# Replacements in a minibinder against a DUF4129 domain-containing protein

The starting design was a 75-residue minibinder that sat with its third and fourth helices against the target, a DUF4129 domain-containing protein from Micrococcales (possibly a single domain of it).

Target sequence: MPAPLPEAVADELTRLVRRWQALPLDQALSFSAPVRALAQQYAAARHPGIPLPDLGPAVLPDQLTVVLYDALAAGDVTPAAAHADLVGLRRTLSARPNAGSRPVE

Starting design: SLKEKFRELVEELKERGLEGMDEVEEGLEEVVDSGGDPYDKLIRISEVLEPMSESVTAEVLSLFVRTLQELAERN

Here is the predicted structure of the unmutated complex.
């Protein structure tokens, strides 16, 4: 049986999921790569070489939740590191895409 | 239990007219009875649901995750 998520991690995960669910589909699709990358990172610690199944954007937060439980239980990530990872991901979801900074000649 | 929750969901899906639900239910029950961590079970569930639509897959995985969270929080 998995242990409960640490409170700070659970809070950030809840904020992430709520933000994800509020996104229009085209934005959810454009932000799928960072969310998928983090989920794959946690999955790879215990299941190297096994790709995260691509089940669409509606499933992705649930997949992240599962692999996070596993990574914390195995000690592959600390609660502090997991919290920082989720904060960083939420900031990515909040950031506006940068315009190219280099002029084209 | 997770097995009972899957049976209830499969019965609802049969009422919606979905086919192949007996095989899906059997596969899900085998995943519940198998060993492995939650991610192993997620992989096996996705294999069982391979012929199903994305929305059916999302319903099943959502139920799986909510059940894990409920069990974890009761401890």
């Amino acid at each position: 049986m998995p242990a409960p998520l640490p409170e700070a991690v659970a809070d950030e995960l809840t904020r992430l999921v709520r933000r994800w669910q509020a996104l229009p589909l085209d934005q959810a699709l454009s932000f799928s790569a960072p969310v998928r990358a983090l989920a794959q990172q946690y999955a790879a610690a215990r299941h190297p070489g096994i790709p995260l199944p691509d089940l669409g954007p509606a499933v992705l937060p649930d997949q992240l939740t599962v692999v996070l439980y596993d990574a914390l239980a195995a000690g592959d990530v600390t609660p502090a590191a997991a919290h920082a990872d989720l904060v960083g991901l939420r900031r990515t979801l909040s950031a506006r895409p940068n315009a190219g900074s280099r002029p084209v000649e | 239990s997770l097995k009972e929750k899957f049976r209830e969901l499969v019965e609802e899906l049969k009422e919606r007219g979905l086919e192949g639900m007996d095989e899906v239910e059997e596969g899900l029950e085998e995943v519940v009875d198998s060993g492995g961590d939650p991610y192993d079970k997620l992989i096996r569930i996705s294999e069982v649901l391979e012929p199903m639509s994305e929305s059916v897959t999302a319903e099943v995985l959502s139920l799986f995750v909510r059940t894990l969270q409920e069990l974890a929080e009761r401890n």

On the binder's third helix, Tyr39 lay among target Ala43, His47, Leu52 and Val67, while Leu42, Ile43 and Ser46 covered a patch around target Pro53 and Leu55. The fourth helix ran from target Leu55 past Val59 and Tyr69 to the target's N-terminus. All structures and outcomes here are computational, with each verdict resting on a prediction rather than an assay.

Trial 1. Replacing binder Leu61 with Ile was predicted to improve binding. Both side chains rested on target Val59 from the fourth helix, and binder Thr57 lost its contact with target Leu55. The branched isoleucine may have fitted this nonpolar spot better, but the contacts did not show why. The variant became the running best.

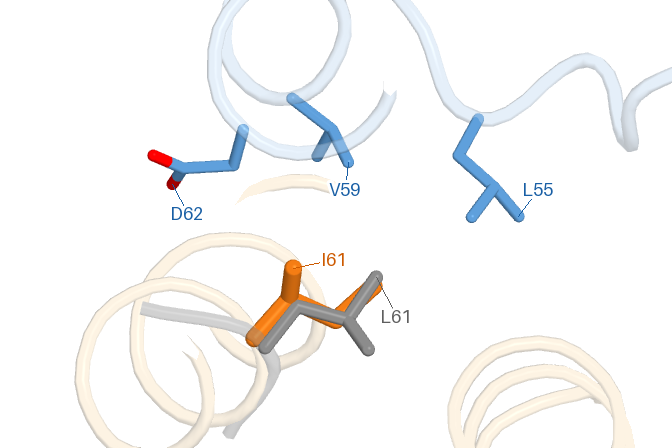
Leu61 to Ile, with the old side chain in gray, the new one in orange, and target Leu55, Val59 and Asp62 in blue. These views use one predicted model apiece and draw its polar contacts as dashes; only those that persist from model to model count as bonds in the text.

Trial 2. Ile43 to Leu, in the binder's third helix, left predicted binding about the same. Either isomer lay against target Pro53, and binder Thr57 regained target Leu55. One nonpolar side chain seemed to serve as well as the other in this setting, and Ile43 stayed.

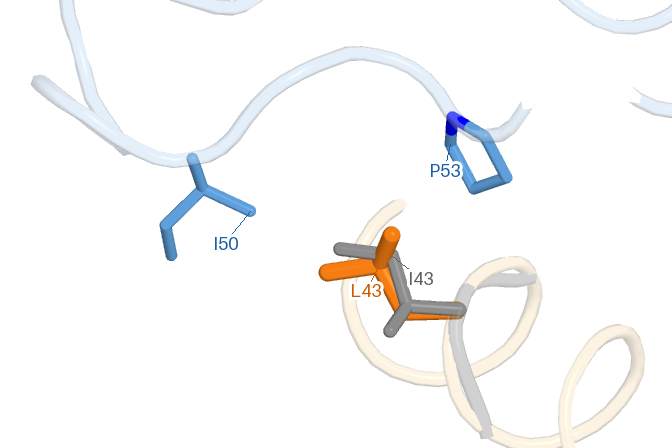
Ile43 to Leu, beside target Ile50 and Pro53.

Trial 3. Two binder replacements, Asp37 to Thr and Leu71 to Glu, were together predicted to improve binding. In the loop before the third helix, Asp37 had formed a salt bridge with target Arg46 and a hydrogen bond with target His47, but it also sat close to the like charge of target Asp70. Thr37 gave up those partners and hydrogen-bonded to Asp70. On the fourth helix, Glu71 touched target Met1 as leucine had, and binder Leu68 gained target Tyr69. Relief of charge repulsion is a plausible explanation, though neither replacement was tested alone. Both were carried forward.

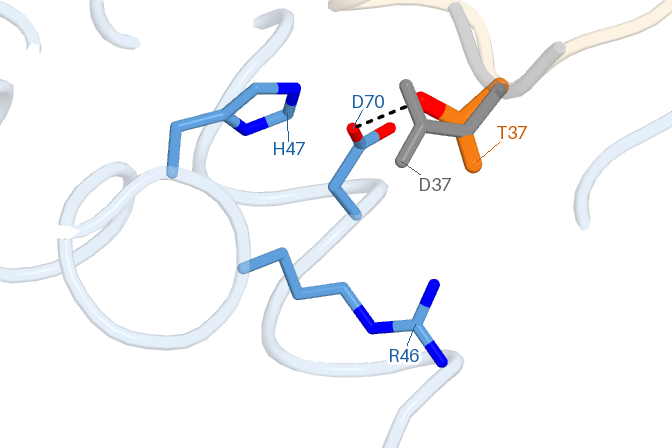
Asp37 to Thr, with target Arg46, His47 and Asp70.

Trial 4. Binder Leu42 to Tyr was predicted to impair binding severely. Leucine had reached from the third helix to target Gln63 and Val66. Tyrosine kept both, added target Pro53 and Leu55, and hydrogen-bonded to Gln63. However, binder Asp40 lost its hydrogen bond to target His47, and binder Ser46 came away from target Leu55. The larger ring may have made its own contacts at the cost of its neighbours' fit. Leu42 was retained.

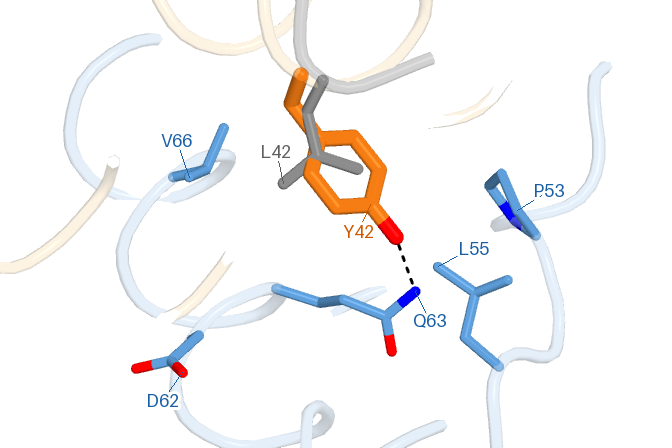
Leu42 to Tyr, among target Pro53, Leu55, Asp62, Gln63 and Val66.

Trial 5. At the same binder position, Leu42 to Met was predicted to impair binding. Methionine met the same target residues, Gln63 and Val66, but the surroundings shifted. New contacts formed with target Pro53, Leu55 and Val59, while binder Tyr39 lost target Leu52 and binder Ser46 again lost Leu55. Taken with the tyrosine result, this suggested that leucine's compact shape seated the helix better than a longer or bulkier side chain. The running best stood.

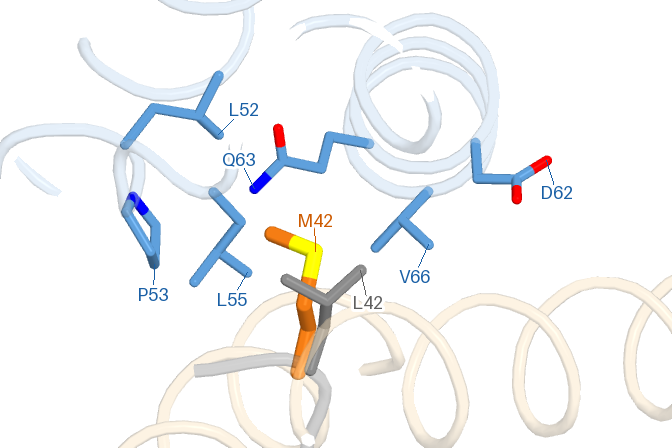
Leu42 to Met, with target Leu52, Pro53, Leu55, Asp62, Gln63 and Val66.

Trial 6. Binder Ile43 to Leu, now made in the design carrying Thr37 and Glu71, was predicted to improve binding. Here isoleucine only grazed target His47, whereas leucine settled against target Pro53. In trial 2 isoleucine had already held that proline, which may explain why the same replacement had offered nothing then. Leu43 joined the running best.

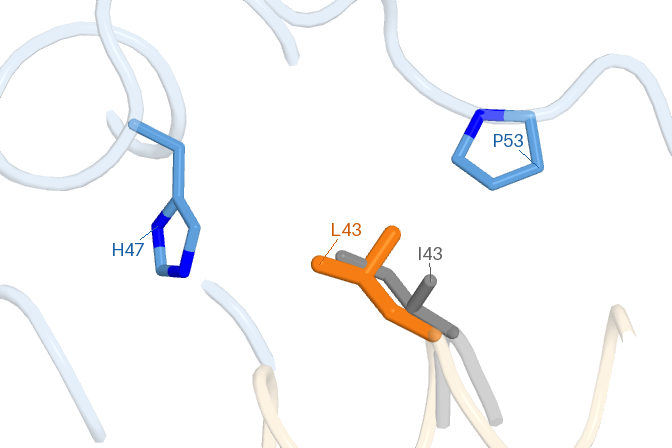
Ile43 to Leu, near target His47 and Pro53.

Trial 7. Changing binder Leu18 to Glu made no appreciable difference to predicted binding. This loop position had no lasting contact with the target as either residue, so the new charge was probably too remote to matter. It was not kept.

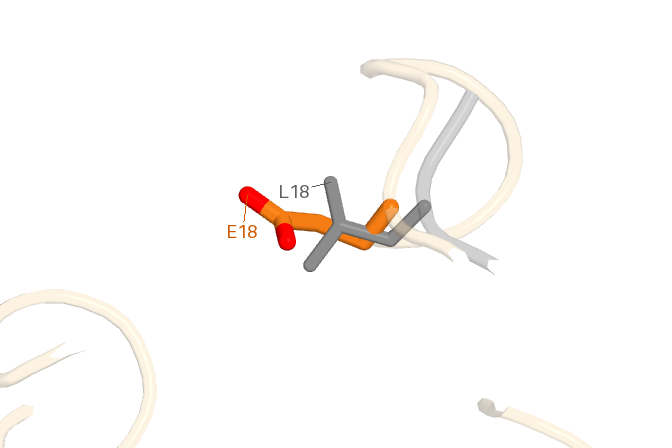
Leu18 to Glu, with no target residue near enough to be drawn.

Trial 8. With binder Val65 changed to Thr, predicted binding was essentially unchanged. Valine had lain on target Asp62 and Thr65 from the fourth helix, and the similarly shaped threonine kept both and added target Val66. Binder Phe64 and Gln69 also gained contacts, while binder Ser46 lost target Pro53. This partly polar patch seemed to accept a hydroxyl without rewarding it, and Val65 remained.

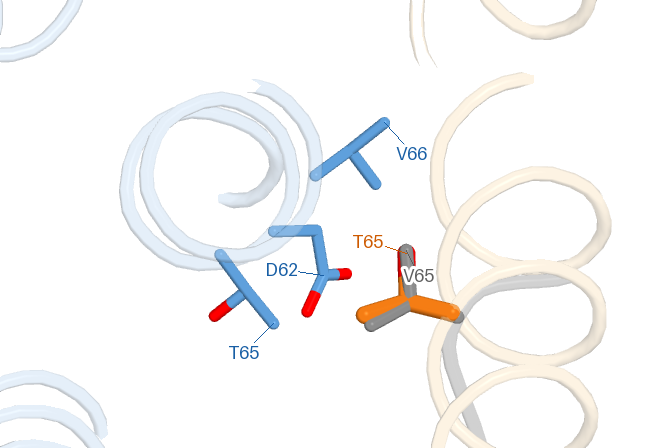
Val65 to Thr, facing target Asp62, Thr65 and Val66.

Trial 9. Pairing Ser46 to Leu with Val65 to Thr in the binder left predicted binding about level. Leu46, on the third helix, covered target Pro53 and Leu55 just as serine had. The threonine repeated its contacts from trial 8, and binder Thr57 lost target Leu55. Since Val65 to Thr had been neutral alone, the extra nonpolar bulk at position 46 apparently added little. Neither replacement was adopted.

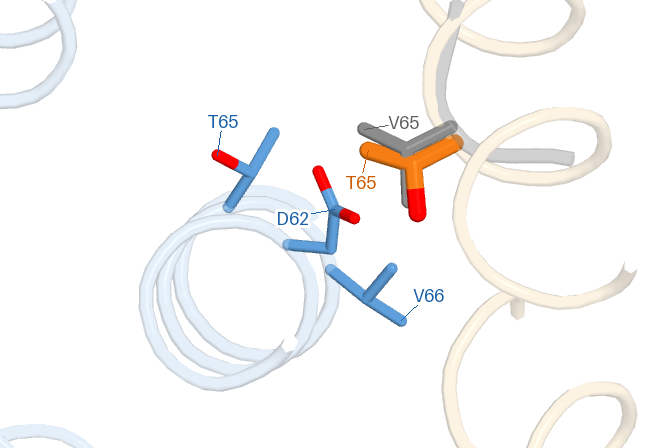
Val65 to Thr, one of the paired replacements, with target Asp62, Thr65 and Val66.

Trial 10. Binder Pro38 to Thr was predicted to impair binding greatly. Proline, at the start of the third helix, had rested against target Pro2. Threonine touched target Val66 instead and made backbone and side-chain hydrogen bonds with target Asp70. Proline restricts the backbone and often suits the first turn of a helix, so the new bonds may have been poor compensation for its rigidity and shape. Pro38 stayed.

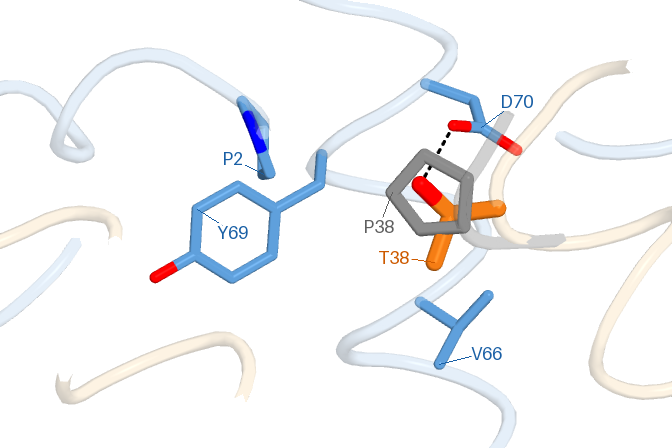
Pro38 to Thr, with target Pro2, Val66, Tyr69 and Asp70.

Trial 11. Glu54 to Asp and Leu68 to Phe, both in the binder's fourth helix, were together predicted to impair binding sharply. Glu54 had only brushed target Leu55 and Gly56, and aspartate made firmer contact with Leu55. Phe68 kept leucine's partners, target Pro2 and Tyr69. The fourth helix gained other contacts, including a hydrogen bond from binder Ser62 to target Asp62, but binder Thr37, Pro38 and Ser46 all lost packing. The larger ring might have displaced the third helix, although the effects of the two replacements could not be separated. Both were dropped.

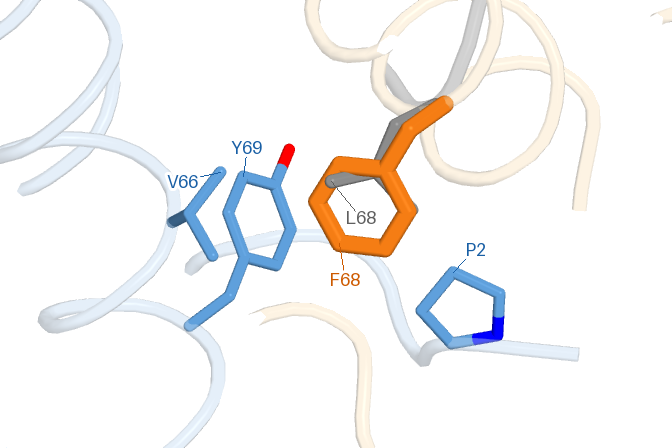
Leu68 to Phe, beside target Pro2, Val66 and Tyr69.

Trial 12. Replacing binder Phe64 with Tyr was predicted to improve binding. Either ring made only glancing contact with target Val66 from the fourth helix, and the contact gained lay elsewhere, between binder Leu43 and target His47. The contacts did not explain how the added hydroxyl helped, and its effect may have been indirect. Tyr64 was carried forward.

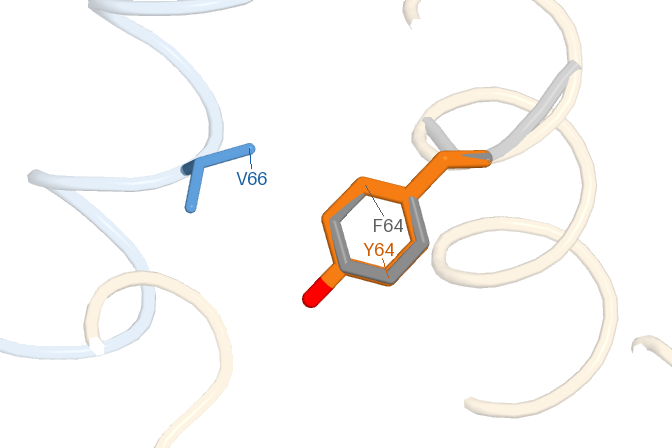
Phe64 to Tyr, near target Val66.

Trial 13. Binder Glu54 to Leu had little effect on predicted binding. Glutamate had skimmed the target's Leu55, Gly56 and Pro57, while leucine lay properly against Leu55. A nonpolar contact at this edge of the interface seemed to be worth little, and the running best kept Glu54.

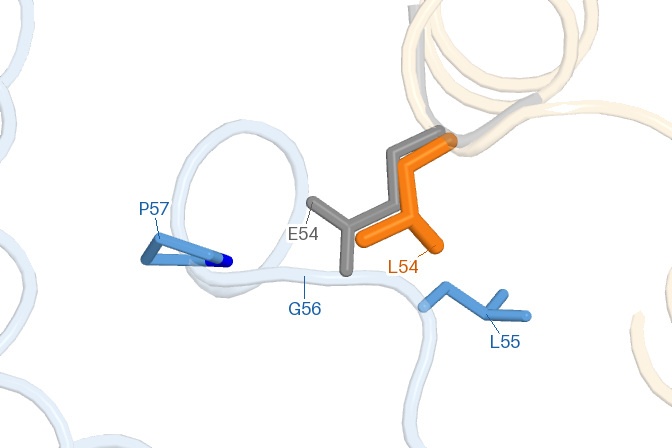
Glu54 to Leu, alongside target Leu55, Gly56 and Pro57.

Trial 14. Binder Pro38 to Thr, repeated with Tyr64 in place, was predicted to impair binding by a wide margin. This time threonine preserved the contact with target Pro2 and hydrogen-bonded to target Asp70 and the backbone of target Val66. Along the third helix, however, Tyr39, Leu43 and Ser46 lost packing against target Asp70, His47 and Pro53, respectively. Losing Pro2 therefore could not account for both threonine results, and a role for proline in positioning the helix seemed more likely. The replacement was discarded.

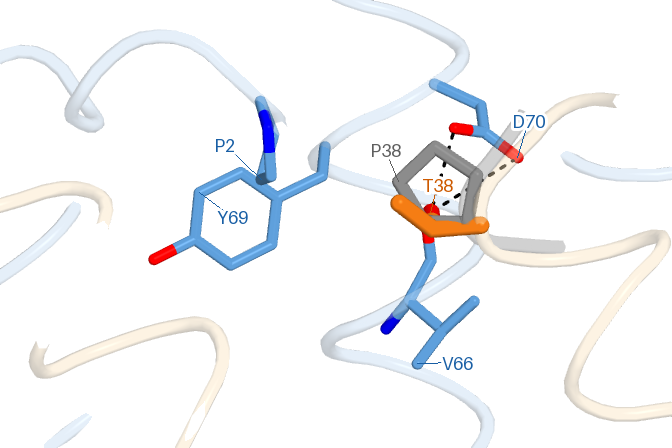
Pro38 to Thr, shown against target Pro2, Val66, Tyr69 and Asp70.

Trial 15. The combination of binder Ser46 to Trp and Leu68 to Asn was predicted to impair binding strongly. Serine had touched target Pro53 and Leu55, but the much larger tryptophan held only Pro53. Asn68 lost leucine's hold on target Pro2 and Tyr69 and found no stable partner. Binder Pro38, Leu42 and Ile61 also lost contacts, though binder Ser62 gained a hydrogen bond to target Asp62. Crowding at position 46, loss of nonpolar surface at position 68, or both could have been responsible. Neither was kept.

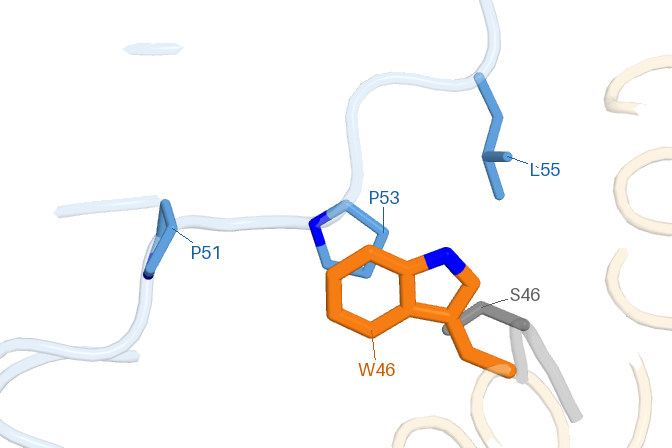
Ser46 to Trp, with target Pro51, Pro53 and Leu55.

Trial 16. Binder Leu68 to Glu, made alone, was predicted to impair binding severely. Glutamate left target Pro2 and Tyr69 for target Met1, touching it and hydrogen-bonding to its backbone. Binder Pro38 and Ala72 also picked up Met1, while binder Thr37 and Tyr39 lost packing against target Asp70 and binder Leu43 lost target His47. The proline and tyrosine rings probably favored a nonpolar partner over a carboxylate. A preference for leucine's size and character would also fit trials 11 and 15. Leu68 stayed.

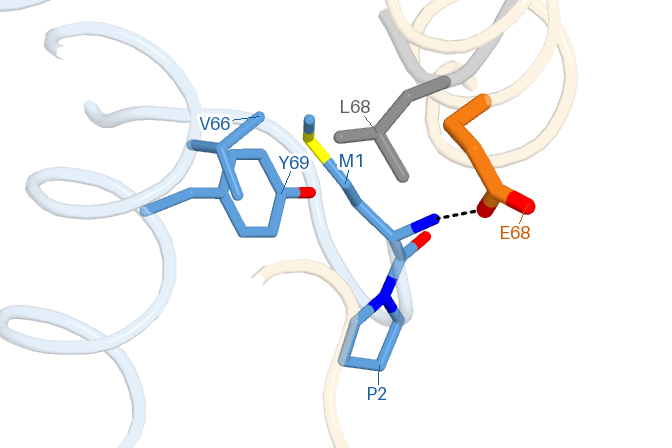
Leu68 to Glu, among target Met1, Pro2, Val66 and Tyr69.

Trial 17. Changing binder Pro38 to Lys was predicted to impair binding greatly. Lysine kept target Pro2, reached target Tyr69 and made a backbone hydrogen bond with target Asp70. Some contacts appeared elsewhere, but binder Thr37 lost its hydrogen bond to Asp70, and binder Tyr39 lost packing against target Val66 and Asp70. As with threonine, removing proline may have altered how the start of the helix met the target. The running best was unchanged.

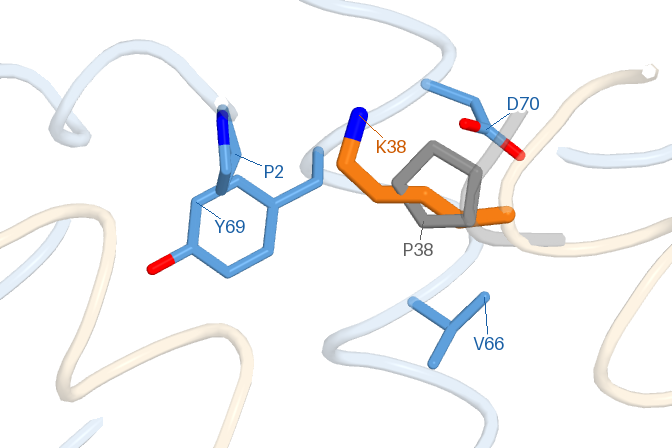
Pro38 to Lys, with target Pro2, Val66, Tyr69 and Asp70.

The best design overall came from trial 12 and carried Asp37 to Thr, Ile43 to Leu, Leu61 to Ile, Phe64 to Tyr and Leu71 to Glu. It was predicted to bind far better than the starting design, and its interface was modelled with confidence.

Final design: SLKEKFRELVEELKERGLEGMDEVEEGLEEVVDSGGTPYDKLLRISEVLEPMSESVTAEVISLYVRTLQEEAERN

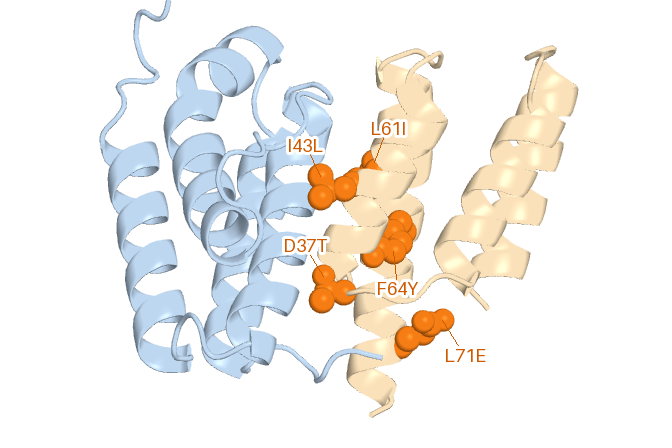
The whole final complex, with the target in pale blue, the binder in pale orange and the side chains that differ from the start as orange spheres.

The predictions favored a binder that laid two helices across the target's nonpolar patches and offered hydrogen bonds to target Asp70 and His47. On the third helix, that meant proline at position 38, leucine at 42 against target Gln63 and Val66, and leucine at 43 against target His47 and Pro53. Binder Tyr39 made broad contacts and binder Asp40 bonded to His47, though neither was varied. A neutral hydrogen-bond donor at binder position 37 appeared to suit target Asp70, with the caveat that it arrived together with Glu71.

On the fourth helix, the predictions favored isoleucine at 61 over target Leu55 and Val59, tyrosine at 64, and leucine at 68 against target Pro2 and Tyr69. Binder Arg66, also never varied, formed a salt bridge with target Asp62. The binder tolerated leucine at 46 or 54 and threonine at 65, without gain. The changes to avoid were replacing Pro38, lengthening or enlarging Leu42, and putting an acidic side chain at 68, where phenylalanine and asparagine also fared badly in paired trials. New hydrogen bonds did not rescue predicted binding when those positions were disturbed.